The starting design is an antibody Fv set against a MoaD/ThiS family protein from Marispirochaeta aestuarii.

Target sequence: MGDIQVYASLLKWVRDPRTHFNAEDKKSVTDLLKELGIPDDDVAIVMINGKRAHLQSPVCDTDTVKLFPLIGGG

Starting Fv: VH: QVQLQESGPGLVKPSETLSLTCTVSGFISRDALWSWIRQPPGKGLEWIGYITHNGRTSFHSPLKSRVTISVDTSKNQFSLKLSSVTAADTAVYYCAKLTQDYIEDKGTIHGFDYWGQGTLVTVSS VL: DIQMTQSPSSLSASVGDRVTITCRASENIDYNLAWYQQKQGKAPKLLLYAADILQDGVPSRFSGSGSGTDYTLTISSLQPEDFATYFCQHVDDNTVTFGQGTKLEIK

Predicted structure:
């Protein structure tokens, strides 16, 4: 299963700062945000496996996805 | 690459409103705090405030009651209005992009990596 | 709000000197500090971010160090083009703060 880590003010949308996902066929970061209930507009930075990515970037079951808010991600 | 340019009147009368626009040659991205900074002649830098791509603002506390910052992403512009100006508001005004990034082992970090050239605004009768 | 205090306020130095400028934050800022160079009549230029990471295109004679509340900009061998004013800067959740500046003059 893929790994999702949610930072700073984005934590108000999730129960657990670290959770997991199953990458179905053609899942994107936007799809993960929808599943988590995180508004796209609140996300400023997406990292996949330590590299900068985009909301439309595809994800797979070996990925670590880190999500940071628009402001104040400490 | 991003280029920023300030525009607006260089002379403003006391008690009136200073109004500036920053035009961004790229786009107003979600990973930055689009900022106004001023520098009185011979003095240091004073942050005025910022706006995000989706309209969230923050202002330097002493100026907050007089400052409005707005953004129009369709025009790639953000603007500053400073009301009730006095001679103390005479300064070079900069727009700048405060980029938010993430660095493994350090977390979230910020830097003003792009600045406009600055425009002098003089408050005088 | 966090205060950023630079020292010294000004200094004179000769080409080839090693120069050190400090920035003290009123509380722990966890490396989220940037350094800027501003030449007379120009906009500031980013030198370092995250306390010690050199911006692209900045000469390697510039370096940063520090932790917690105390940070240092070092110029290892001063060049004629380095005479300028230097600012540190921090951002917390809602507020951007600059240090008051350090003017570096030729001796």
């Amino acid at each position: 299963m893929g790994d999702i880590q949610v930072y700073a003010s984005l934590l108000k949308w999730v129960r657990d700062p670290r959770t997991h996902f199953n990458a179905e066929d053609k899942k994107s970061v936007t799809d993960l945000l929808k599943e988590l209930g995180i508004p796209d507009d609140d996300v400023a930075i997406v990292m996949i496996n330590g590299k900068r990515a985009h909301l439309q970037s595809p994800v797979c079951d070996t990925d670590t996805v880190k999500l940071f808010p628009l402001i104040g991600g400490g | 690459q991003v280029q920023l340019q300030e525009s607006g009147p260089g002379l403003v009368k006391p008690s009136e409103t200073l109004s500036l626009t920053c035009t961004v040659s790229g786009f107003i991205s979600r990973d930055a705090l689009w900022s106004w900074i001023r520098q009185p002649p011979g003095k240091g830098l004073e942050w005025i405030g910022y706006i995000t791509h989706n309209g969230r603002t923050s202002f330097h506390s002493p100026l907050k009651s007089r400052v409005t910052i707005s953004v129009d992403t369709s025009k790639n512009q953000f603007s500053l209005k400073l009301s009730s100006v006095t001679a103390a508001d005479t300064a070079v005004y900069y727009c700048a992009k405060l980029t938010q990034d993430y660095i493994e082992d350090k977390g979230t970090i910020h830097g003003f990596d792009y600045w406009g050239q600055g425009t002098l605004v003089t408050v005088s009768s | 709000d966090i205060q950023m205090t630079q020292s010294p306020s000004s200094l004179s130095a000769s080409v080839g000197d090693r120069v050190t400028i400090t920035c003290r934050a009123s509380e722990n800022i966890d490396y989220n500090l940037a350094w800027y160079q501003q030449k007379q009549g120009k906009a500031p230029k980013l030198l370092l971010y995250a306390a010690d990471i050199l911006q692209d295109g900045v000469p390697s004679r510039f370096s940063g160090s520090g932790s917690g509340t105390d940070y240092t900009l070092t110029i290892s061998s001063l060049q004629p083009e380095d005479f300028a004013t230097y600012f540190c800067q921090h951002v917390d959740d809602n507020t951007v703060t600059f240090g008051q500046g350090t003017k570096l003059e030729i001796k």

H: and L: mark heavy- and light-chain residues, numbered sequentially along each chain rather than by an antibody scheme. Unprefixed residues belong to the target. All structures and binding outcomes here are computed, and none is measured.

The heavy chain makes the main contacts. In CDR-H1, H:R30 hydrogen-bonds to the backbone of D40 and V43, H:D31 forms a salt bridge with R52, and H:L33 rests against I71. In CDR-H2, H:T52 and H:H53 lie against L70, while H:H53 and H:N54 hydrogen-bond to D41. In CDR-H3, H:Q100 bonds to the P69 backbone, H:D101 pairs with R52, H:Y102 leans on F68, and H:E104 pairs with K66.

Each candidate adds one mutation to the parent, meaning the best design so far.

## Candidate 1: L:D93N

L:D93N leaves predicted binding about the same. This CDR-L3 residue only grazes I71 and G72, as either aspartate or asparagine. With no charged partner among those contacts, the negative charge seems to matter little. The parent stays.

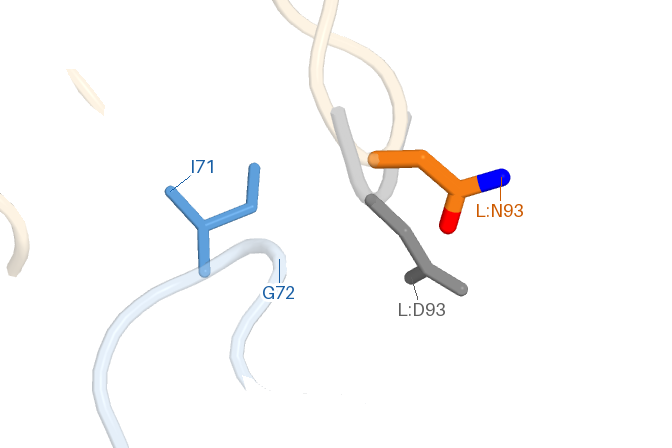
L:D93N near target I71 and G72, with the old side chain gray, the new one orange and target residues blue. Dashes in these pictures mark polar contacts in a single prediction; some don't hold up in repeat predictions, and the text doesn't count them.

## Candidate 2: H:D101G

With H:D101G, the prediction is essentially level with the parent. The salt bridge to R52 disappears, and glycine just brushes I45. However, H:D31 now presses against R52, H:Q100 against I45 and H:R56 against G73, which may make up for the loss. The mutation is not kept.

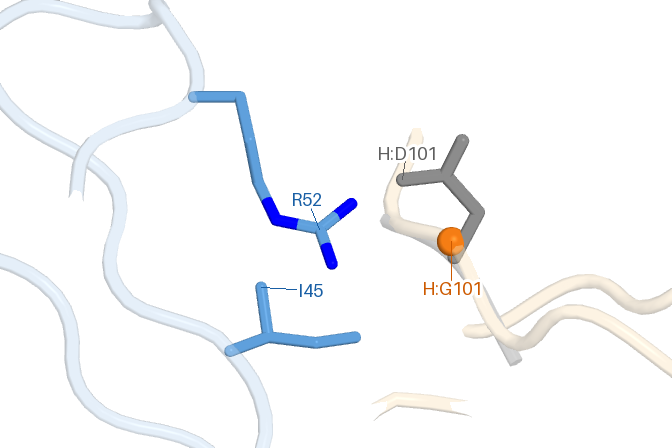
H:D101G with target I45 and R52.

## Candidate 3: H:T108Q

H:T108Q comes out ahead in the prediction. The threonine in CDR-H3 has no consistent contact with the target, whereas the longer glutamine lies against F68 and I71 and hydrogen-bonds to the P69 backbone. H:Q100 gives up its own bond to P69, so the gain probably comes from covering more hydrophobic surface while keeping that backbone paired. This becomes the parent.

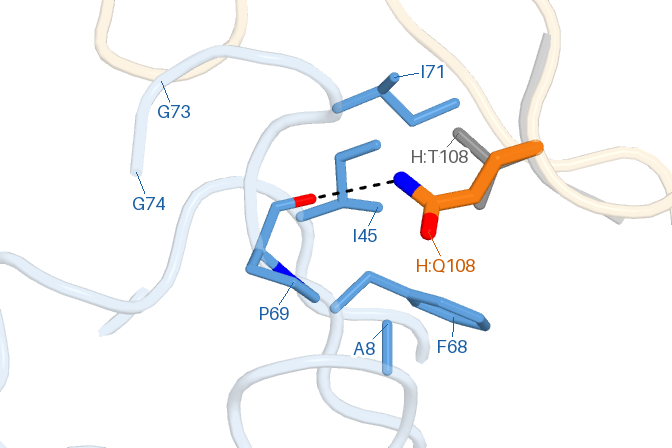
H:T108Q amid target residues including F68, P69 and I71.

## Candidate 4: H:S29G

H:S29G is expected to be a weaker binder, and it is dropped. Neither residue makes lasting contact with the target, so the contacts don't explain the result. Glycine might loosen CDR-H1 next to H:R30 and H:D31, but that is a guess.

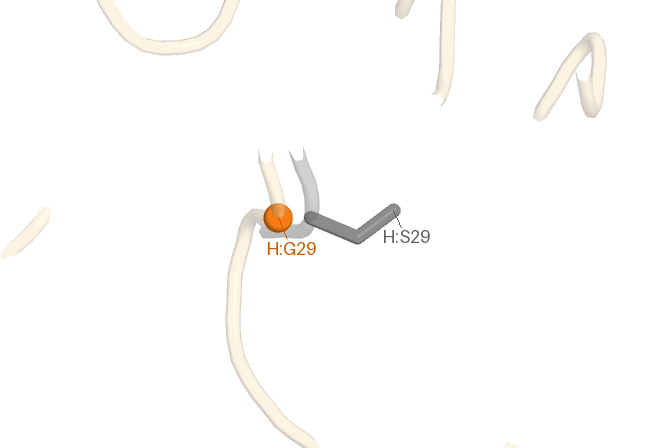
H:S29G, with no target residue close enough to draw.

## Candidate 5: H:Y50T

The prediction hardly moves with H:Y50T. In CDR-H2, the tyrosine hydrogen-bonds to the G72 backbone and covers G72 and G73, while threonine only skims G72. H:L33 picks up contact with G72, perhaps compensating for the missing ring. The parent keeps its tyrosine.

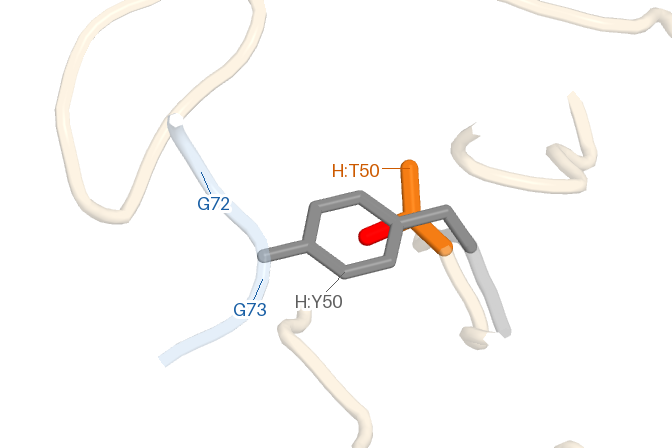
H:Y50T beside target G72 and G73.

## Candidate 6: H:Y102S

H:Y102S is predicted to destabilize the complex severely. The tyrosine sits against F68, and with serine the Fv can no longer be placed on the target with confidence. There are thus no reliable new contacts to compare, but the ring looks like an anchor that a small polar side chain cannot replace. Tyrosine stays.

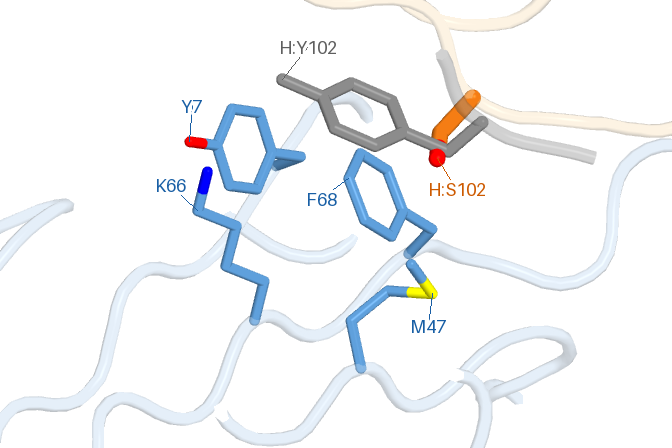
H:Y102S with target Y7, M47, K66 and F68.

## Candidate 7: H:Q100A

H:Q100A falls behind in the prediction and is discarded. In the current parent, the glutamine lies along L70 and I71 and hydrogen-bonds to the I71 backbone. Alanine has no side-chain bond to offer and only brushes I45, R52 and L70, while H:Q108 loses its hold on F68. New contacts from H:L33 to L70 and from H:Y102 to Y7 apparently fall short of replacing these.

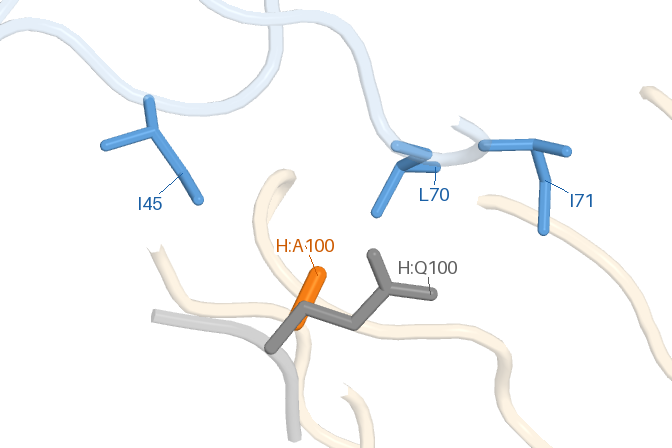
H:Q100A with target I45, L70 and I71.

## Candidate 8: H:A32S

H:A32S makes no real difference to predicted binding. Both small side chains sit in CDR-H1 at the fringe of L70, and the added hydroxyl finds no partner on the target. The parent is unchanged.

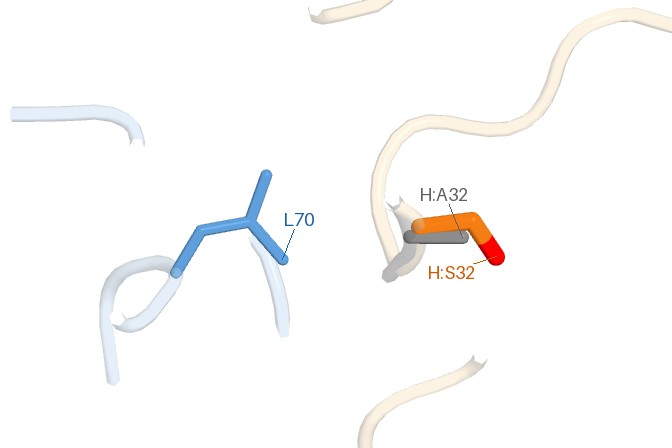
H:A32S near target L70.

## Candidate 9: H:L33Q

A weaker binder is expected from H:L33Q. The leucine makes light contact with L70, I71 and G73, while glutamine instead hydrogen-bonds to the I71 backbone. Burying an amide costs it its bonds to water, and beside these nonpolar residues the new bond may not repay that. Leucine is retained.

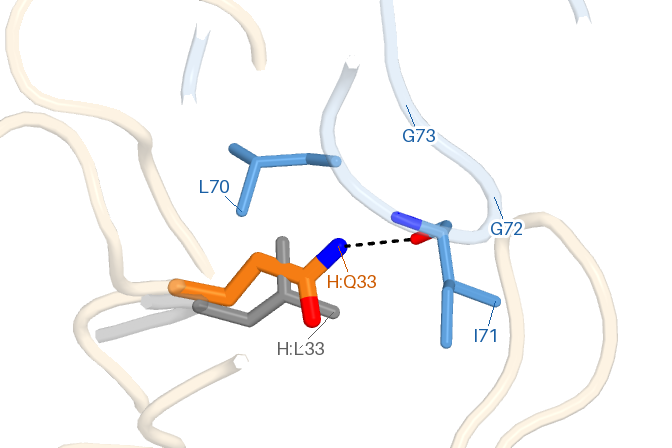
H:L33Q with target L70, I71, G72 and G73.

## Candidate 10: L:D93H

L:D93H comes out about even with the parent in the prediction. This position now has a backbone-to-backbone hydrogen bond with G72, and histidine preserves it. Such a bond needs no particular side chain, which fits the similar result with asparagine. Aspartate stays.

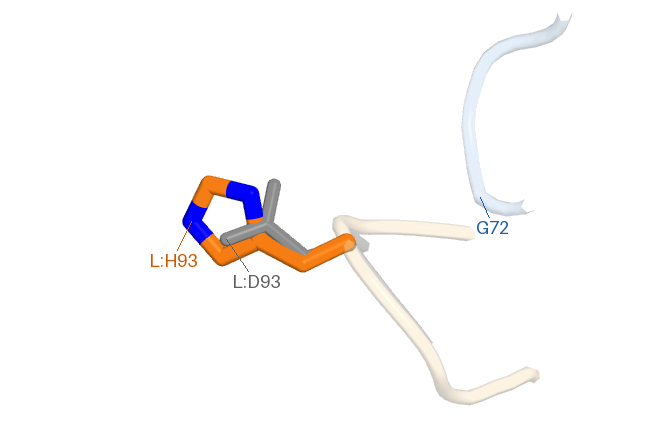
L:D93H next to target G72.

## Candidate 11: H:Q100N

H:Q100N is predicted to destabilize the complex and is set aside. Asparagine keeps the amide but is one methylene shorter. It still touches L70, as H:L33 now does more closely, but it bonds to the backbone of P69 and L70 and loses I71. Since alanine also loses I71, reaching that residue seems to matter more than simply making hydrogen bonds.

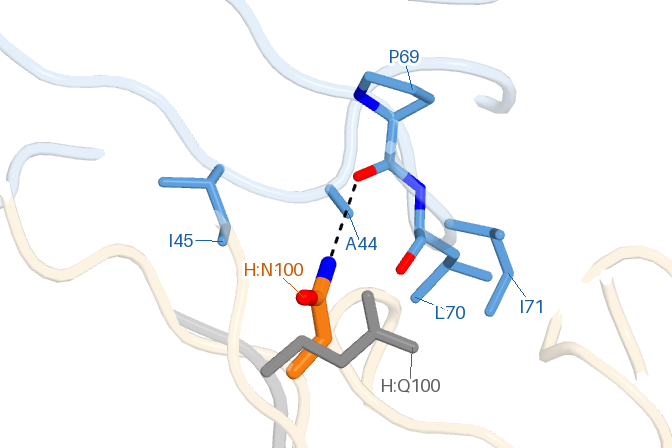
H:Q100N with target A44, I45, P69, L70 and I71.

## Candidate 12: H:T52S

With H:T52S, the design comes out behind in the prediction. Threonine fits against L70, whereas serine only grazes it. The hydroxyl is common to both, so the missing methyl group is the likely cause. The parent stands.

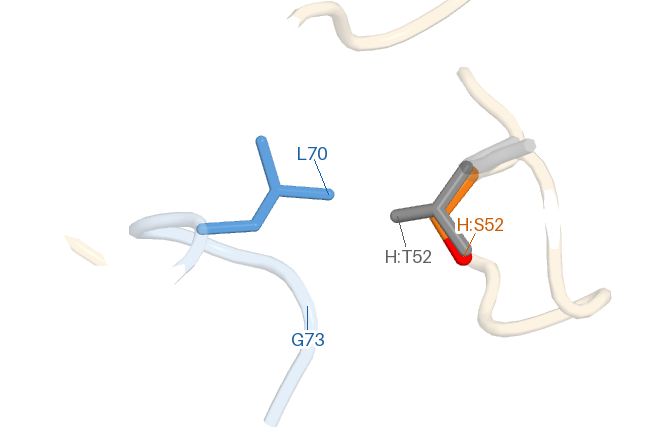
H:T52S with target L70 and G73.

## Candidate 13: H:D101R

H:D101R is expected to be a much weaker binder and is rejected. The R52 salt bridge gives way to a glancing contact with I45. The disruption spreads: H:E104 loses K66, and H:Q108 loses its P69 bond as H:Q100 shifts to P69 and I45. Glycine was tolerated here, so the lost bridge alone is a poor explanation. Added bulk and a positive charge near R52 are likelier causes.

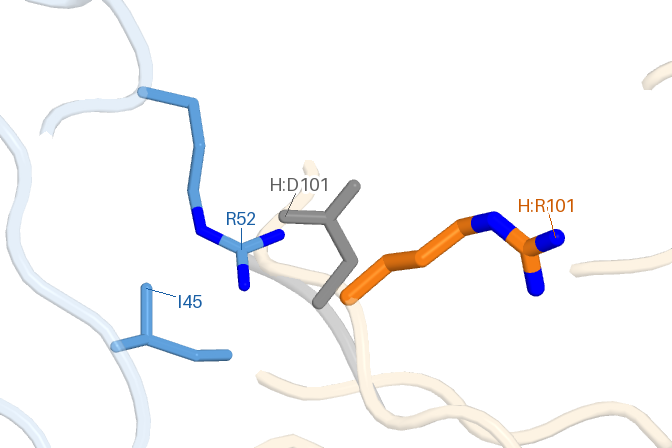
H:D101R with target I45 and R52.

## Candidate 14: H:R56H

H:R56H comes out far ahead in the prediction. The arginine in CDR-H2 forms a salt bridge with D42. Histidine gives that up, hydrogen-bonds to the G72 backbone and lies against G73 and G74, while H:L33 settles onto L70. Glycines leave their backbone exposed, so a flat ring with hydrogen-bonding nitrogens plausibly suits this tail better than a long, flexible cation. This is the new parent, carrying H:T108Q as well.

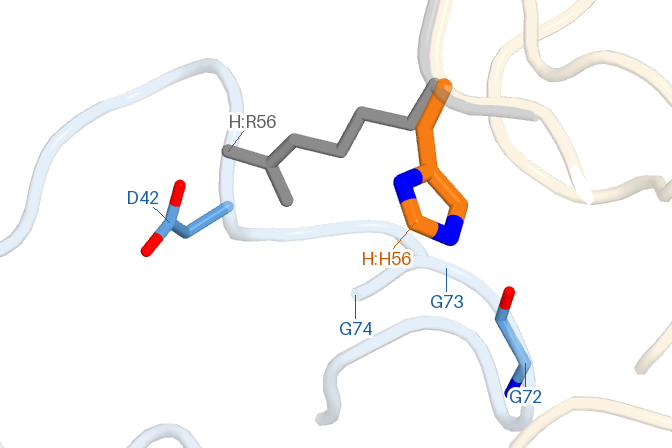
H:R56H with target D42, G72, G73 and G74.

## Candidate 15: H:D101Y

For H:D101Y, the prediction is a heavily destabilized complex. The aspartate's bridge to R52 is gone, and no trustworthy binding arrangement emerges. Taken with glycine and arginine, this suggests that the position can do without its charge but has little room for a large side chain. Aspartate remains.

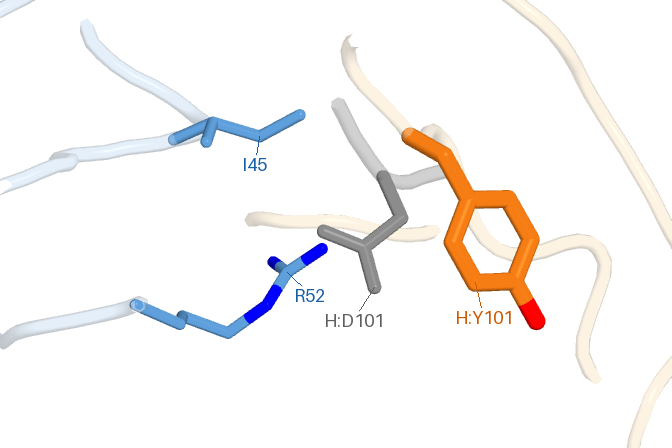
H:D101Y with target I45 and R52.

## Candidate 16: H:Q100N

H:Q100N, this time on the parent with H:H56, lands far behind in the prediction. Asparagine again trades I71 for backbone bonds to P69 and L70. Now H:Y50 and H:H56 also lose their bonds to G72, although H:Q108 gains one, H:L33 meets I71 and H:N54 bonds to the D41 backbone. The larger penalty may reflect a disturbed grip on the glycine tail. Glutamine is kept.

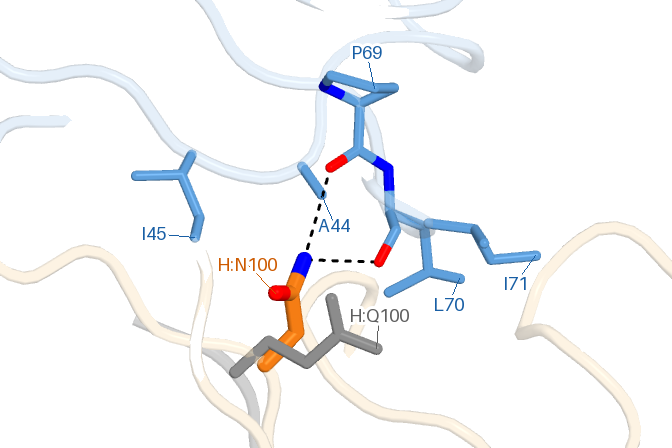
H:Q100N with target A44, I45, P69, L70 and I71.

## Candidate 17: H:N54I

H:N54I is expected to bind more weakly. Asparagine only skims D41 in this parent, while isoleucine presses a nonpolar group against that acidic residue. Nearby, H:Y50 swaps G72 for a bond to the G73 backbone, H:H56 and H:T52 gain contacts with G73, and H:L33 loses L70. Either the chemical mismatch or this rearrangement could be responsible. The parent stays.

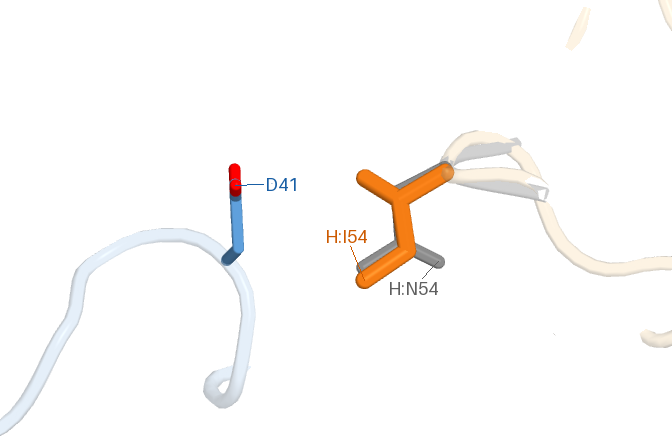
H:N54I beside target D41.

## What this target wants

The best design overall is the starting Fv with H:T108Q and H:R56H. It comes out far ahead of the start in the prediction, with moderate confidence in the modelled interface.

Final Fv: VH: QVQLQESGPGLVKPSETLSLTCTVSGFISRDALWSWIRQPPGKGLEWIGYITHNGHTSFHSPLKSRVTISVDTSKNQFSLKLSSVTAADTAVYYCAKLTQDYIEDKGQIHGFDYWGQGTLVTVSS VL: DIQMTQSPSSLSASVGDRVTITCRASENIDYNLAWYQQKQGKAPKLLLYAADILQDGVPSRFSGSGSGTDYTLTISSLQPEDFATYFCQHVDDNTVTFGQGTKLEIK

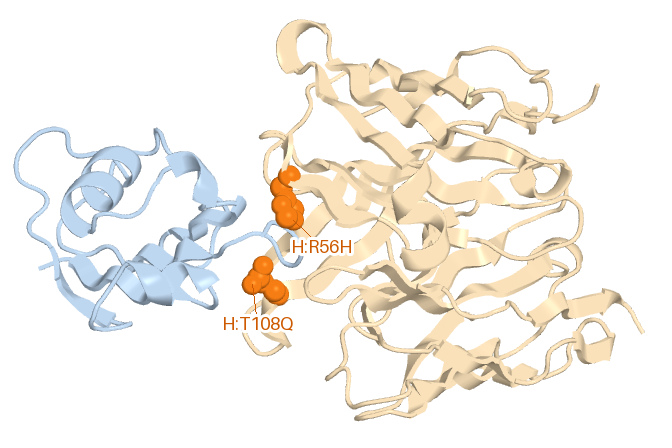
The whole final complex, with the target pale blue, the binder pale orange and the side chains that differ from the start as orange spheres.

The predictions favor a binder that follows the target's C-terminal stretch from F68 to G74, covering its hydrophobic side chains and bonding to its backbone. That means an aromatic ring at H:102 against M47, K66 and F68, and glutamines at H:100 and H:108 long enough to reach I71. It also means nonpolar contact with L70 from H:L33 and H:T52, and histidine at H:56 along the glycine tail.

Around that core, H:R30 bonds to the D40 and V43 backbone, H:D31 and H:D101 pair with R52, and H:E104 pairs with K66. Salt bridges are not always needed, since those from H:D101 and H:R56 could each be given up. H:32, H:50 and L:93 also tolerate the substitutions tried.

The predictions argue against shrinking H:52, H:100 or H:102, and against bulky residues at H:101. They also disfavor a polar amide at H:33, a hydrophobic residue facing D41 at H:54, and glycine at H:29.